Designing a nanobody against adenylyl-sulfate kinase

An aspartate sits on a helix of bacterial adenylyl-sulfate kinase, placing a negative charge beside a glutamine and a hydrophobic patch of valine and phenylalanine. This is the surface that the starting nanobody faces. All structures and changes in binding described here come from computation, not experiment.

Target sequence: MNIKKGADAVGYDDRIDSRFVIWFTGLSGVGKSTLAQGLASRLKTLGYPTTVLDGDVLRRGLCQDLGFSPQDRHENIRRAGHVAKILVDAGIMVLSAFITPFEKDRQMLRQLFSPEQFIEVHVDCPLEICQQRDPKHLYQKAQAGLVREFTGISSPYERPLRPDLRIPTDKLNVTQSLDVIWQFLQDRYPLISPKHF

Starting nanobody: DVQLVESGGGLVQAGGSLRLSCAASGFTLSDYSVYWGRQAPGKGREWVSGIYTIGNIIAYASSVKGRFTISRDNAKNTLYLQMNNLKPEDTALYYCARRDKEDLNKFYWGQGTQVTVSS

Co-folded model of the target and the binder:
């Protein structure tokens, strides 16, 4: 009986060789968590052990001691990066959804992994569109001074210089965004594709 | 008939540059996801770079990022790969490919152009 070989599992050696992290960076409200969750679902359907690291979730536990100063944002990303490294080394695919506003912190993250393992995805939506959409009223509160050190308003966001992918979420819906990321993964990691490039 | 014809390969010293061209006929290049791939002796095919139809998004393999630039000229229906700072490990048969619209696991390939980078 070959049920584990067919339906639920990639071979043990294949899982070890499929070690990557996808780091979604971008302004608040641009869709980072939505894309991370959707992509995780697709990977899990193929039998890959996968987890999502979410900035809001980590700030309720591992990073509950941290605020939003540049120093605390750096420390938040440093902790998240090392958690991702441990998980990737253990054979778990990691999808991370963090604003990660500073280029130096994104470079620090990239240096934790081999170049083939780290995928930087810039989830790009113009600030004015994010402000108009503002589904949780966070931009409105930040403009009124009710939220301090809010990225894009009172704290900077440094656009990634050379992301592996830039996803314009003002122009692409969720399905389209997931489809292009998926095609990129299939092209870059042959073990994900059921057929060859 | 779908055809992809590569040109511009050759022998080049490490650190040098080459520009590859892929002339497409039988389809409009901008309507499809299009790629450069390569195959080194004794190895499987390796994806190098692509332009994805969705959003016209460009991506590169990590080994060539920052050194290679993919582009296309829609008026000439031609795909390009500018290769700078070439290394001996870039030695391969380079080919362009088009992904099928209905079967995303199916590709149409050119015959390829040889690039040889000497030490």
């Amino acid at each position: 009986m070959n049920i584990k070989k067919g339906a639920d599992a990639v071979g043990y050696d294949d899982r070890i060789d499929s070690r990557f992290v996808i780091w979604f960076t971008g302004l608040s409200g641009v869709g980072k968590s939505t894309l991370a969750q959707g992509l995780a679902s697709r990977l899990k359907t193929l039998g890959y052990p996968t987890t999502v690291l979410d900035g809001d979730v980590l700030r309720r536990g591992l990073c509950q001691d941290l605020g939003f100063s540049p120093q605390d944002r750096h420390e938040n990303i440093r902790r998240a990066g090392h958690v991702a490294k441990i998980l990737v080394d253990a054979g778990i695919m990691v999808l991370s959804a963090f604003i990660t506003p500073f280029e130096k912190d994104r470079q620090m993250l990239r240096q934790l992994f081999s170049p083939e393992q780290f995928i930087e995805v810039h989830v790009d939506c113009p600030l004015e569109i994010c402000q108009q959409r503002d589904p949780k009223h966070l931009y409105q509160k930040a403009q009124a001074g009710l939220v301090r050190e809010f990225t894009g308003i009172s704290s900077p966001y440094e656009r990634p210089l050379r992301p592996d992918l830039r996803i314009p979420t003002d122009k692409l819906n969720v399905t389209q965004s997931l489809d292009v990321i998926w095609q990129f993964l299939q092209d870059r990691y042959p073990l994900i594709s059921p057929k060859h490039f | 008939d779908v055809q992809l014809v590569e040109s511009g390969g050759g022998l080049v010293q490490a650190g040098g540059s080459l520009r590859l061209s892929c002339a497409a006929s039988g389809f409009t290049l901008s309507d499809y996801s299009v790629y450069w791939g390569r195959q080194a002796p004794g190895k499987g095919r390796e994806w190098v770079s692509g332009i994805y139809t969705i959003g016209n998004i460009i991506a590169y393999a990590s080994s060539v990022k920052g050194r290679f630039t993919i582009s296309r000229d829609n008026a000439k229906n031609t795909l390009y790969l500018q290769m700078n700072n070439l290394k001996p490990e870039d030695t391969a048969l380079y080919y362009c490919a088009r992904r099928d619209k209905e079967d995303l696991n199916k590709f149409y390939w050119g015959q390829g152009t040889q690039v040889t980078v000497s030490s």

Numbering runs sequentially along each chain, without an antibody scheme. The aspartate is the target's Asp187, which forms a hydrogen bond with binder Tyr52 in CDR2 and a salt bridge with binder Arg99 in CDR3. The binder's Trp47, Tyr52, Ile54, Ile57 and Ala59 together cover target Val180 and Phe184, while its Tyr35, Trp47, Phe107 and Trp109 surround the target's terminal Phe197. Each design is made from the running best, initially this nanobody.

R99K is flagged as making little predicted difference to affinity. Lysine keeps the positive charge but only grazes target Asp187, where arginine makes a salt bridge. Binder Tyr35 and Trp47 also leave target Phe197, and binder Asn105 leaves target Lys195. These losses seem tolerable, but nothing is gained, and the running best stands.

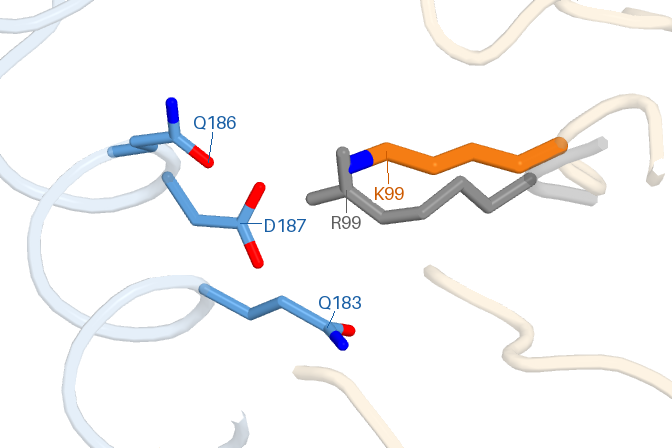
R99K beside target Gln183, Gln186 and Asp187, with the old side chain gray, the new one orange and target residues blue. Each close-up shows one of several predicted models, with close polar atoms joined by dashes; only those that persist from model to model count as bonds in the text.

After I54E, modelled binding moves sharply downward from the running best. In CDR2, isoleucine rests against target Leu172, Gln176 and Val180; glutamate keeps the latter two but loses Leu172. Binder Ser62 and Asn105 lose contacts too, although binder Arg45 gains a hydrogen bond to the backbone of target Phe197. Burying a charge against this largely nonpolar patch is probably costly, and Ile54 stays.

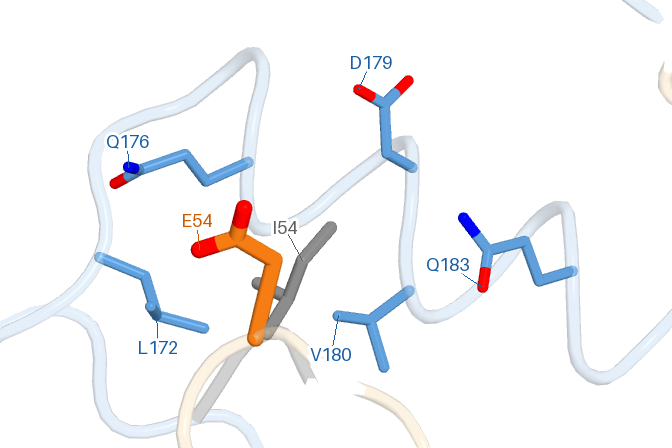
I54E near target Leu172, Gln176 and Val180.

For the binder carrying I57F+A59V+R99T, predicted association is disfavored relative to the running best. The nanobody sits differently: its CDR2 positions 57 and 59 leave target Val180 and Phe184 for a surface around Leu46 and Trp182, and its Thr99 has no lasting contact to replace the salt bridge. The larger CDR2 side chains may fit the original site poorly, but the three effects cannot be separated. None of the mutations is kept.

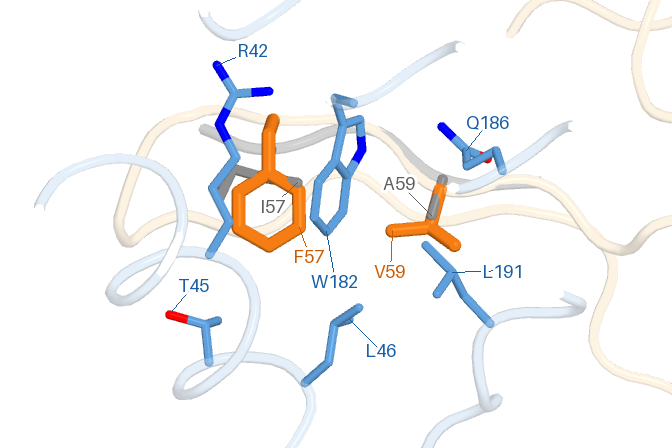
I57F+A59V near target Arg42, Thr45, Leu46 and Trp182, with the old binder overlaid on the new pose.

The model says N56D+R99K+F107D strengthens the interface, making this the running best. Binder position 56, in CDR2, has no stable contact before or after, and Lys99 this time does form the salt bridge to target Asp187. In CDR3, Asp107 gives up the phenylalanine's contact with target Phe197, which binder Tyr35, Trp47 and Trp109 also release. That aromatic cluster therefore looks dispensable. The contacts do not explain the gain, however, and no single mutation can claim it.

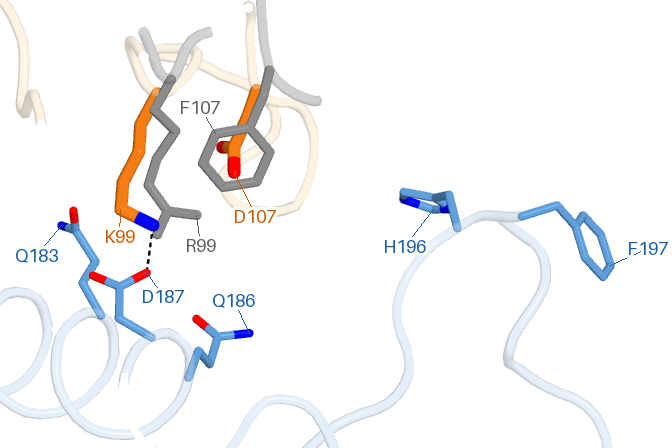
R99K+F107D near target Gln183, Asp187, His196 and Phe197.

For S33R+Y52N+N105D, the predicted binding outlook is strongly negative. In the running best, binder Ser33 in CDR1 brushes target Gln183, and binder Asn105 meets target Lys195. Binder Tyr52 lies across target Val180, Gln183, Phe184 and Asp187. Losing that ring is a plausible cause, but the mutations come together and the variant cannot be placed reliably on the target. It is discarded.

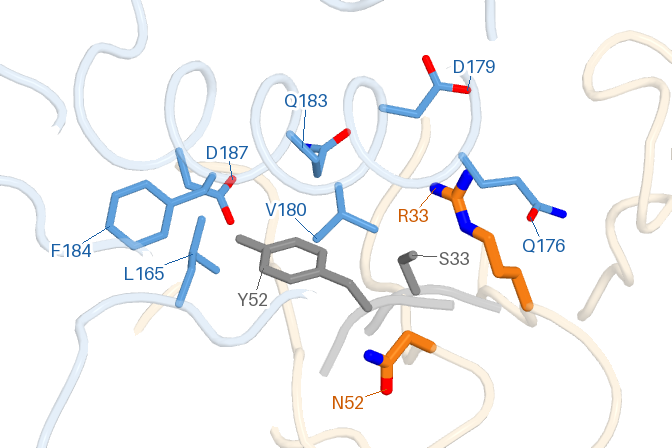
S33R+Y52N near target Val180, Gln183, Phe184 and Asp187.

The D103F variant's engagement with the target is predicted to fade greatly. Neither side chain at this CDR3 position holds a steady contact, yet the nanobody shifts. Its Lys99 gains contact with target Gln183, its Ser62 leaves target Pro115, and its Lys65 loses a hydrogen bond to the backbone of target Arg162. The aspartate may matter indirectly, perhaps through loop shape, and it stays.

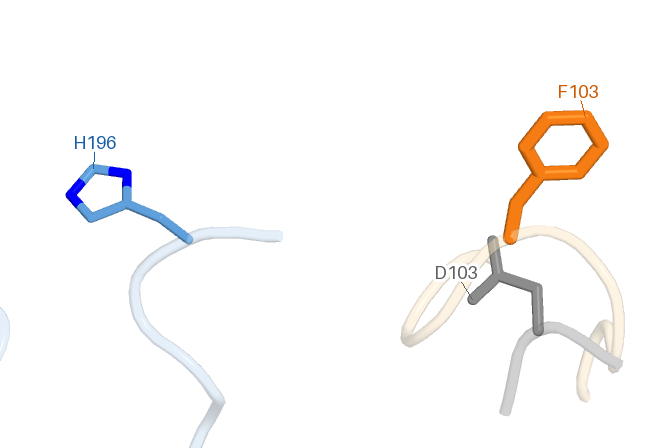
D103F with target His196.

N105D alone raises a flag for a large predicted loss of affinity. Like asparagine, the aspartate in CDR3 lies against target Lys195, and it even adds a hydrogen bond to target Ser193. Binder Ser62 loses target Pro115, but that hardly explains so large a drop. An extra hydrogen bond is no guarantee of improvement, and Asn105 remains.

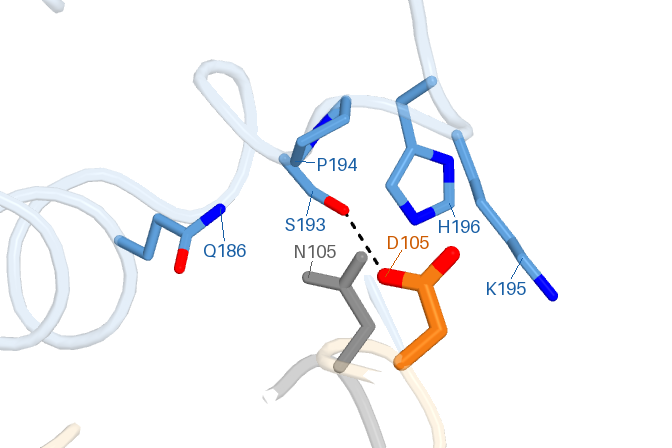
N105D near target Ser193, Pro194 and Lys195.

Per the model, binding after S33D falls far below the running best. Serine only skims target Gln183, and the variant yields no trustworthy arrangement from which to read new contacts. One possible reason is that a carboxylate is costly to shield from water here, near a helix that already carries acidic residues. The mutation is dropped.

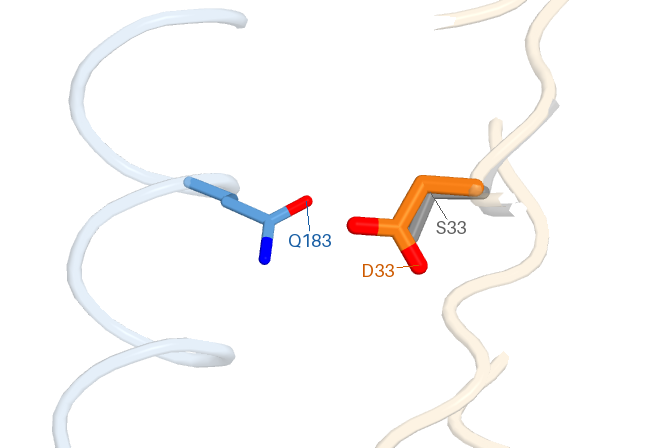
S33D beside target Gln183, with the variant overlaid on the earlier design's pose.

With Y52W, computed association is heavily disfavored relative to the running best. Tyrosine offers both a ring for target Val180 and Phe184 and a hydroxyl suited to hydrogen bonding with Asp187. Tryptophan is bulkier and lacks that hydroxyl, and the model finds no convincing placement for the variant. Aromatic character alone appears insufficient, so Tyr52 stays.

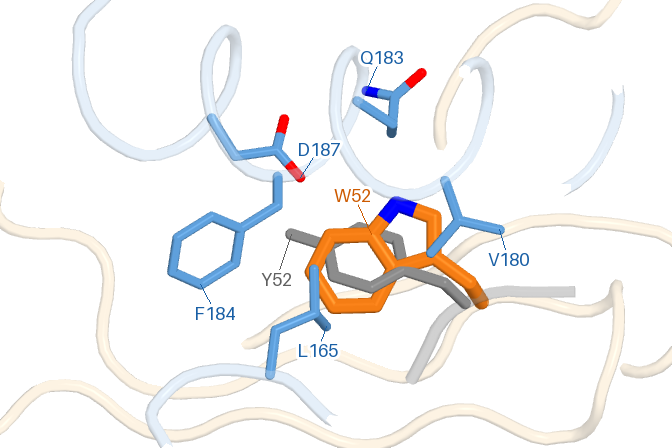
Y52W near target Val180, Gln183, Phe184 and Asp187.

The model says T53I leaves the interface about as strong as before. Although this CDR2 position lies between two contacting residues, neither threonine nor isoleucine steadily touches the target, which probably explains the tolerance. The running best is unchanged.

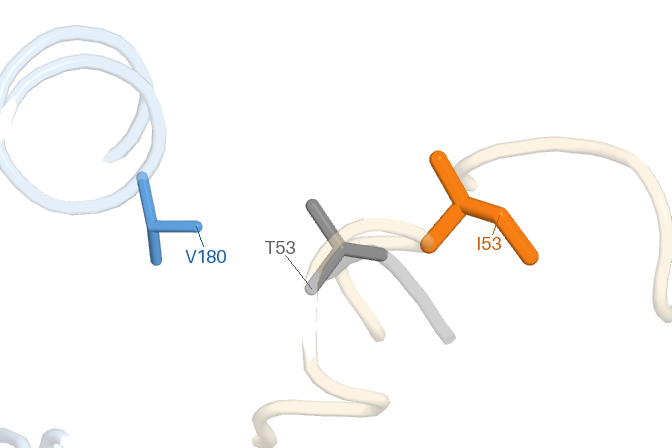
T53I with target Val180.

S33Y+Y52D+T53M has a much poorer predicted binding outlook. Its contacts cannot be read, because its position on the target is uncertain. Replacing binder Tyr52 with aspartate would remove the ring and bring a like charge toward target Asp187, though the larger side chains at binder positions 33 and 53 may contribute. The design is set aside.

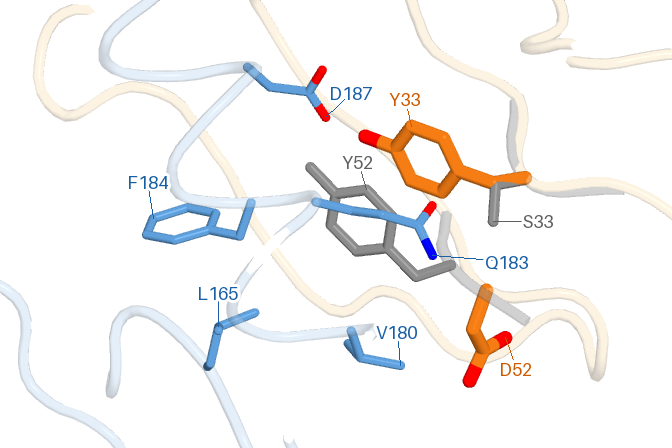
S33Y+Y52D overlaid on the earlier design's pose, near target Val180, Gln183, Phe184 and Asp187.

The S33N variant's engagement with the target is expected to intensify, and it becomes the running best. Where serine scarcely reaches target Gln183, asparagine forms a hydrogen bond with it, while binder Ile57 loses a contact with target Pro168. The longer, neutral amide seems well matched to glutamine, since both can donate and accept hydrogen bonds. Aspartate is nearly the same size yet fares far worse, suggesting that chemistry matters as well as reach.

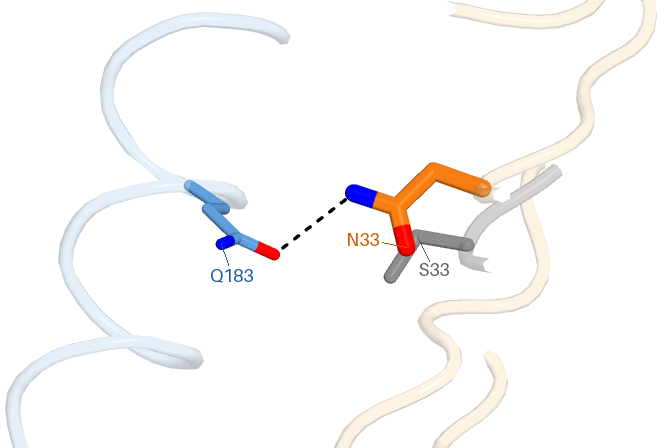
S33N beside target Gln183.

N33D+K99R+L104P is flagged for a steep predicted loss of affinity, and no dependable complex emerges. The mutations alter binder Asn33 and Leu104, which both meet target Gln183, and binder Lys99, the partner of target Asp187. Aspartate at position 33 has already fared badly alone, and proline could distort CDR3, but their shares are unknown. The running best stands.

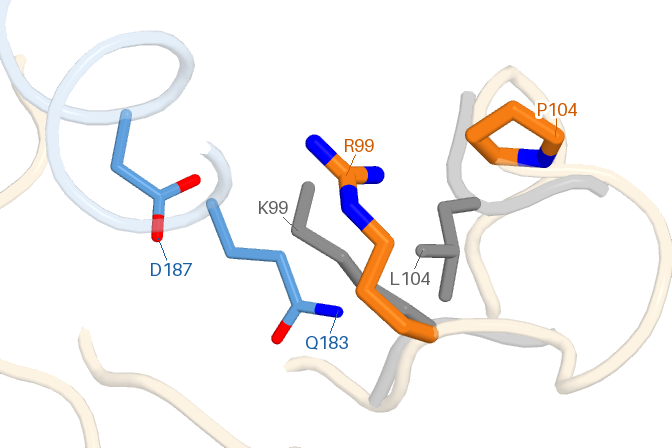
K99R+L104P overlaid on the earlier design's pose, near target Gln183 and Asp187.

After A59R, modelled binding moves far downward. Alanine's methyl group sits against target Phe184, whereas the arginine variant has no reliable placement. A long, charged side chain probably cannot be accommodated in this close hydrophobic contact, and Ala59 is retained.

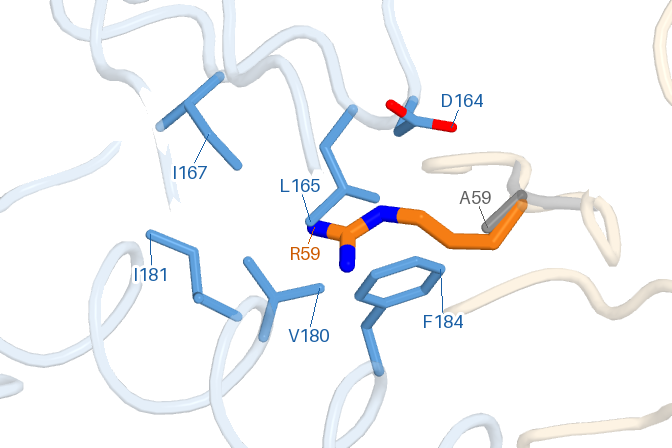
A59R overlaid on the earlier design's pose, near target Leu165, Ile167, Val180 and Phe184.

For the binder carrying G55A, predicted association is on par with the running best. In CDR2, glycine lightly touches target Leu172, and alanine grazes both Leu172 and Pro168. Binder Ile57 regains target Pro168, while binder Tyr52, Ile54 and Asn105 lose packing against target Asp187, Gln176 and Lys195, respectively. The changes may roughly cancel, and the mutation is not carried forward.

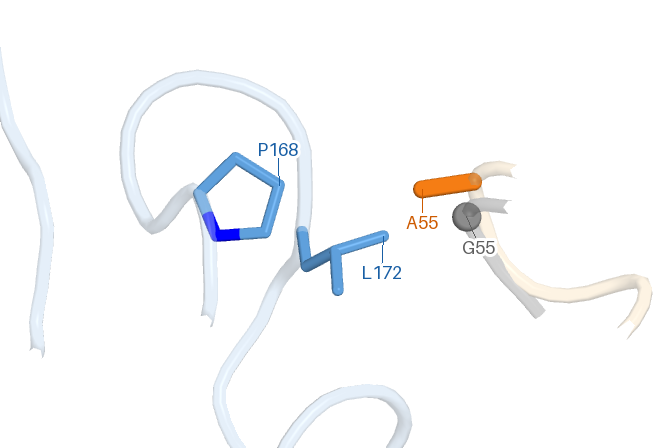
G55A near target Pro168 and Leu172.

The best design overall carries S33N+N56D+R99K+F107D. It is predicted to bind far better than the starting nanobody, and its interface is modelled with confidence.

Final nanobody: DVQLVESGGGLVQAGGSLRLSCAASGFTLSDYNVYWGRQAPGKGREWVSGIYTIGDIIAYASSVKGRFTISRDNAKNTLYLQMNNLKPEDTALYYCARKDKEDLNKDYWGQGTQVTVSS

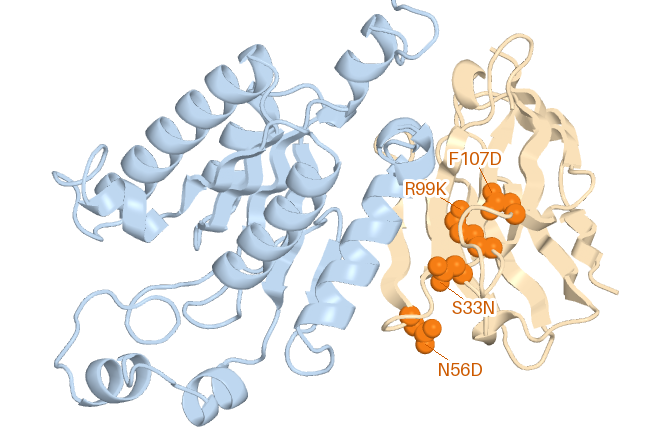
The whole final complex, with the target pale blue, the binder pale orange and the side chains of S33N+N56D+R99K+F107D as orange spheres.

The predictions favor a binder that covers target Val180 and Phe184 with hydrophobic groups while giving Gln183 and Asp187 polar partners. On the binder, that means tyrosine at 52 to serve both purposes, tryptophan at 47, nonpolar side chains at 54 and 57, and a small one at 59. A neutral amide at 33 and leucine at 104 meet target Gln183, and a positive charge at 99 pairs with target Asp187. Around this core, binder Ser62, Lys65 and Asn105 meet target Pro115, Asp164 and Lys195, respectively, while contact with target Phe197 appears unnecessary.

The predictions argue against acidic residues at binder positions 33, 54 and 105, arginine at 59, phenylalanine in place of Asp103, and replacing Tyr52, even with the aromatic tryptophan.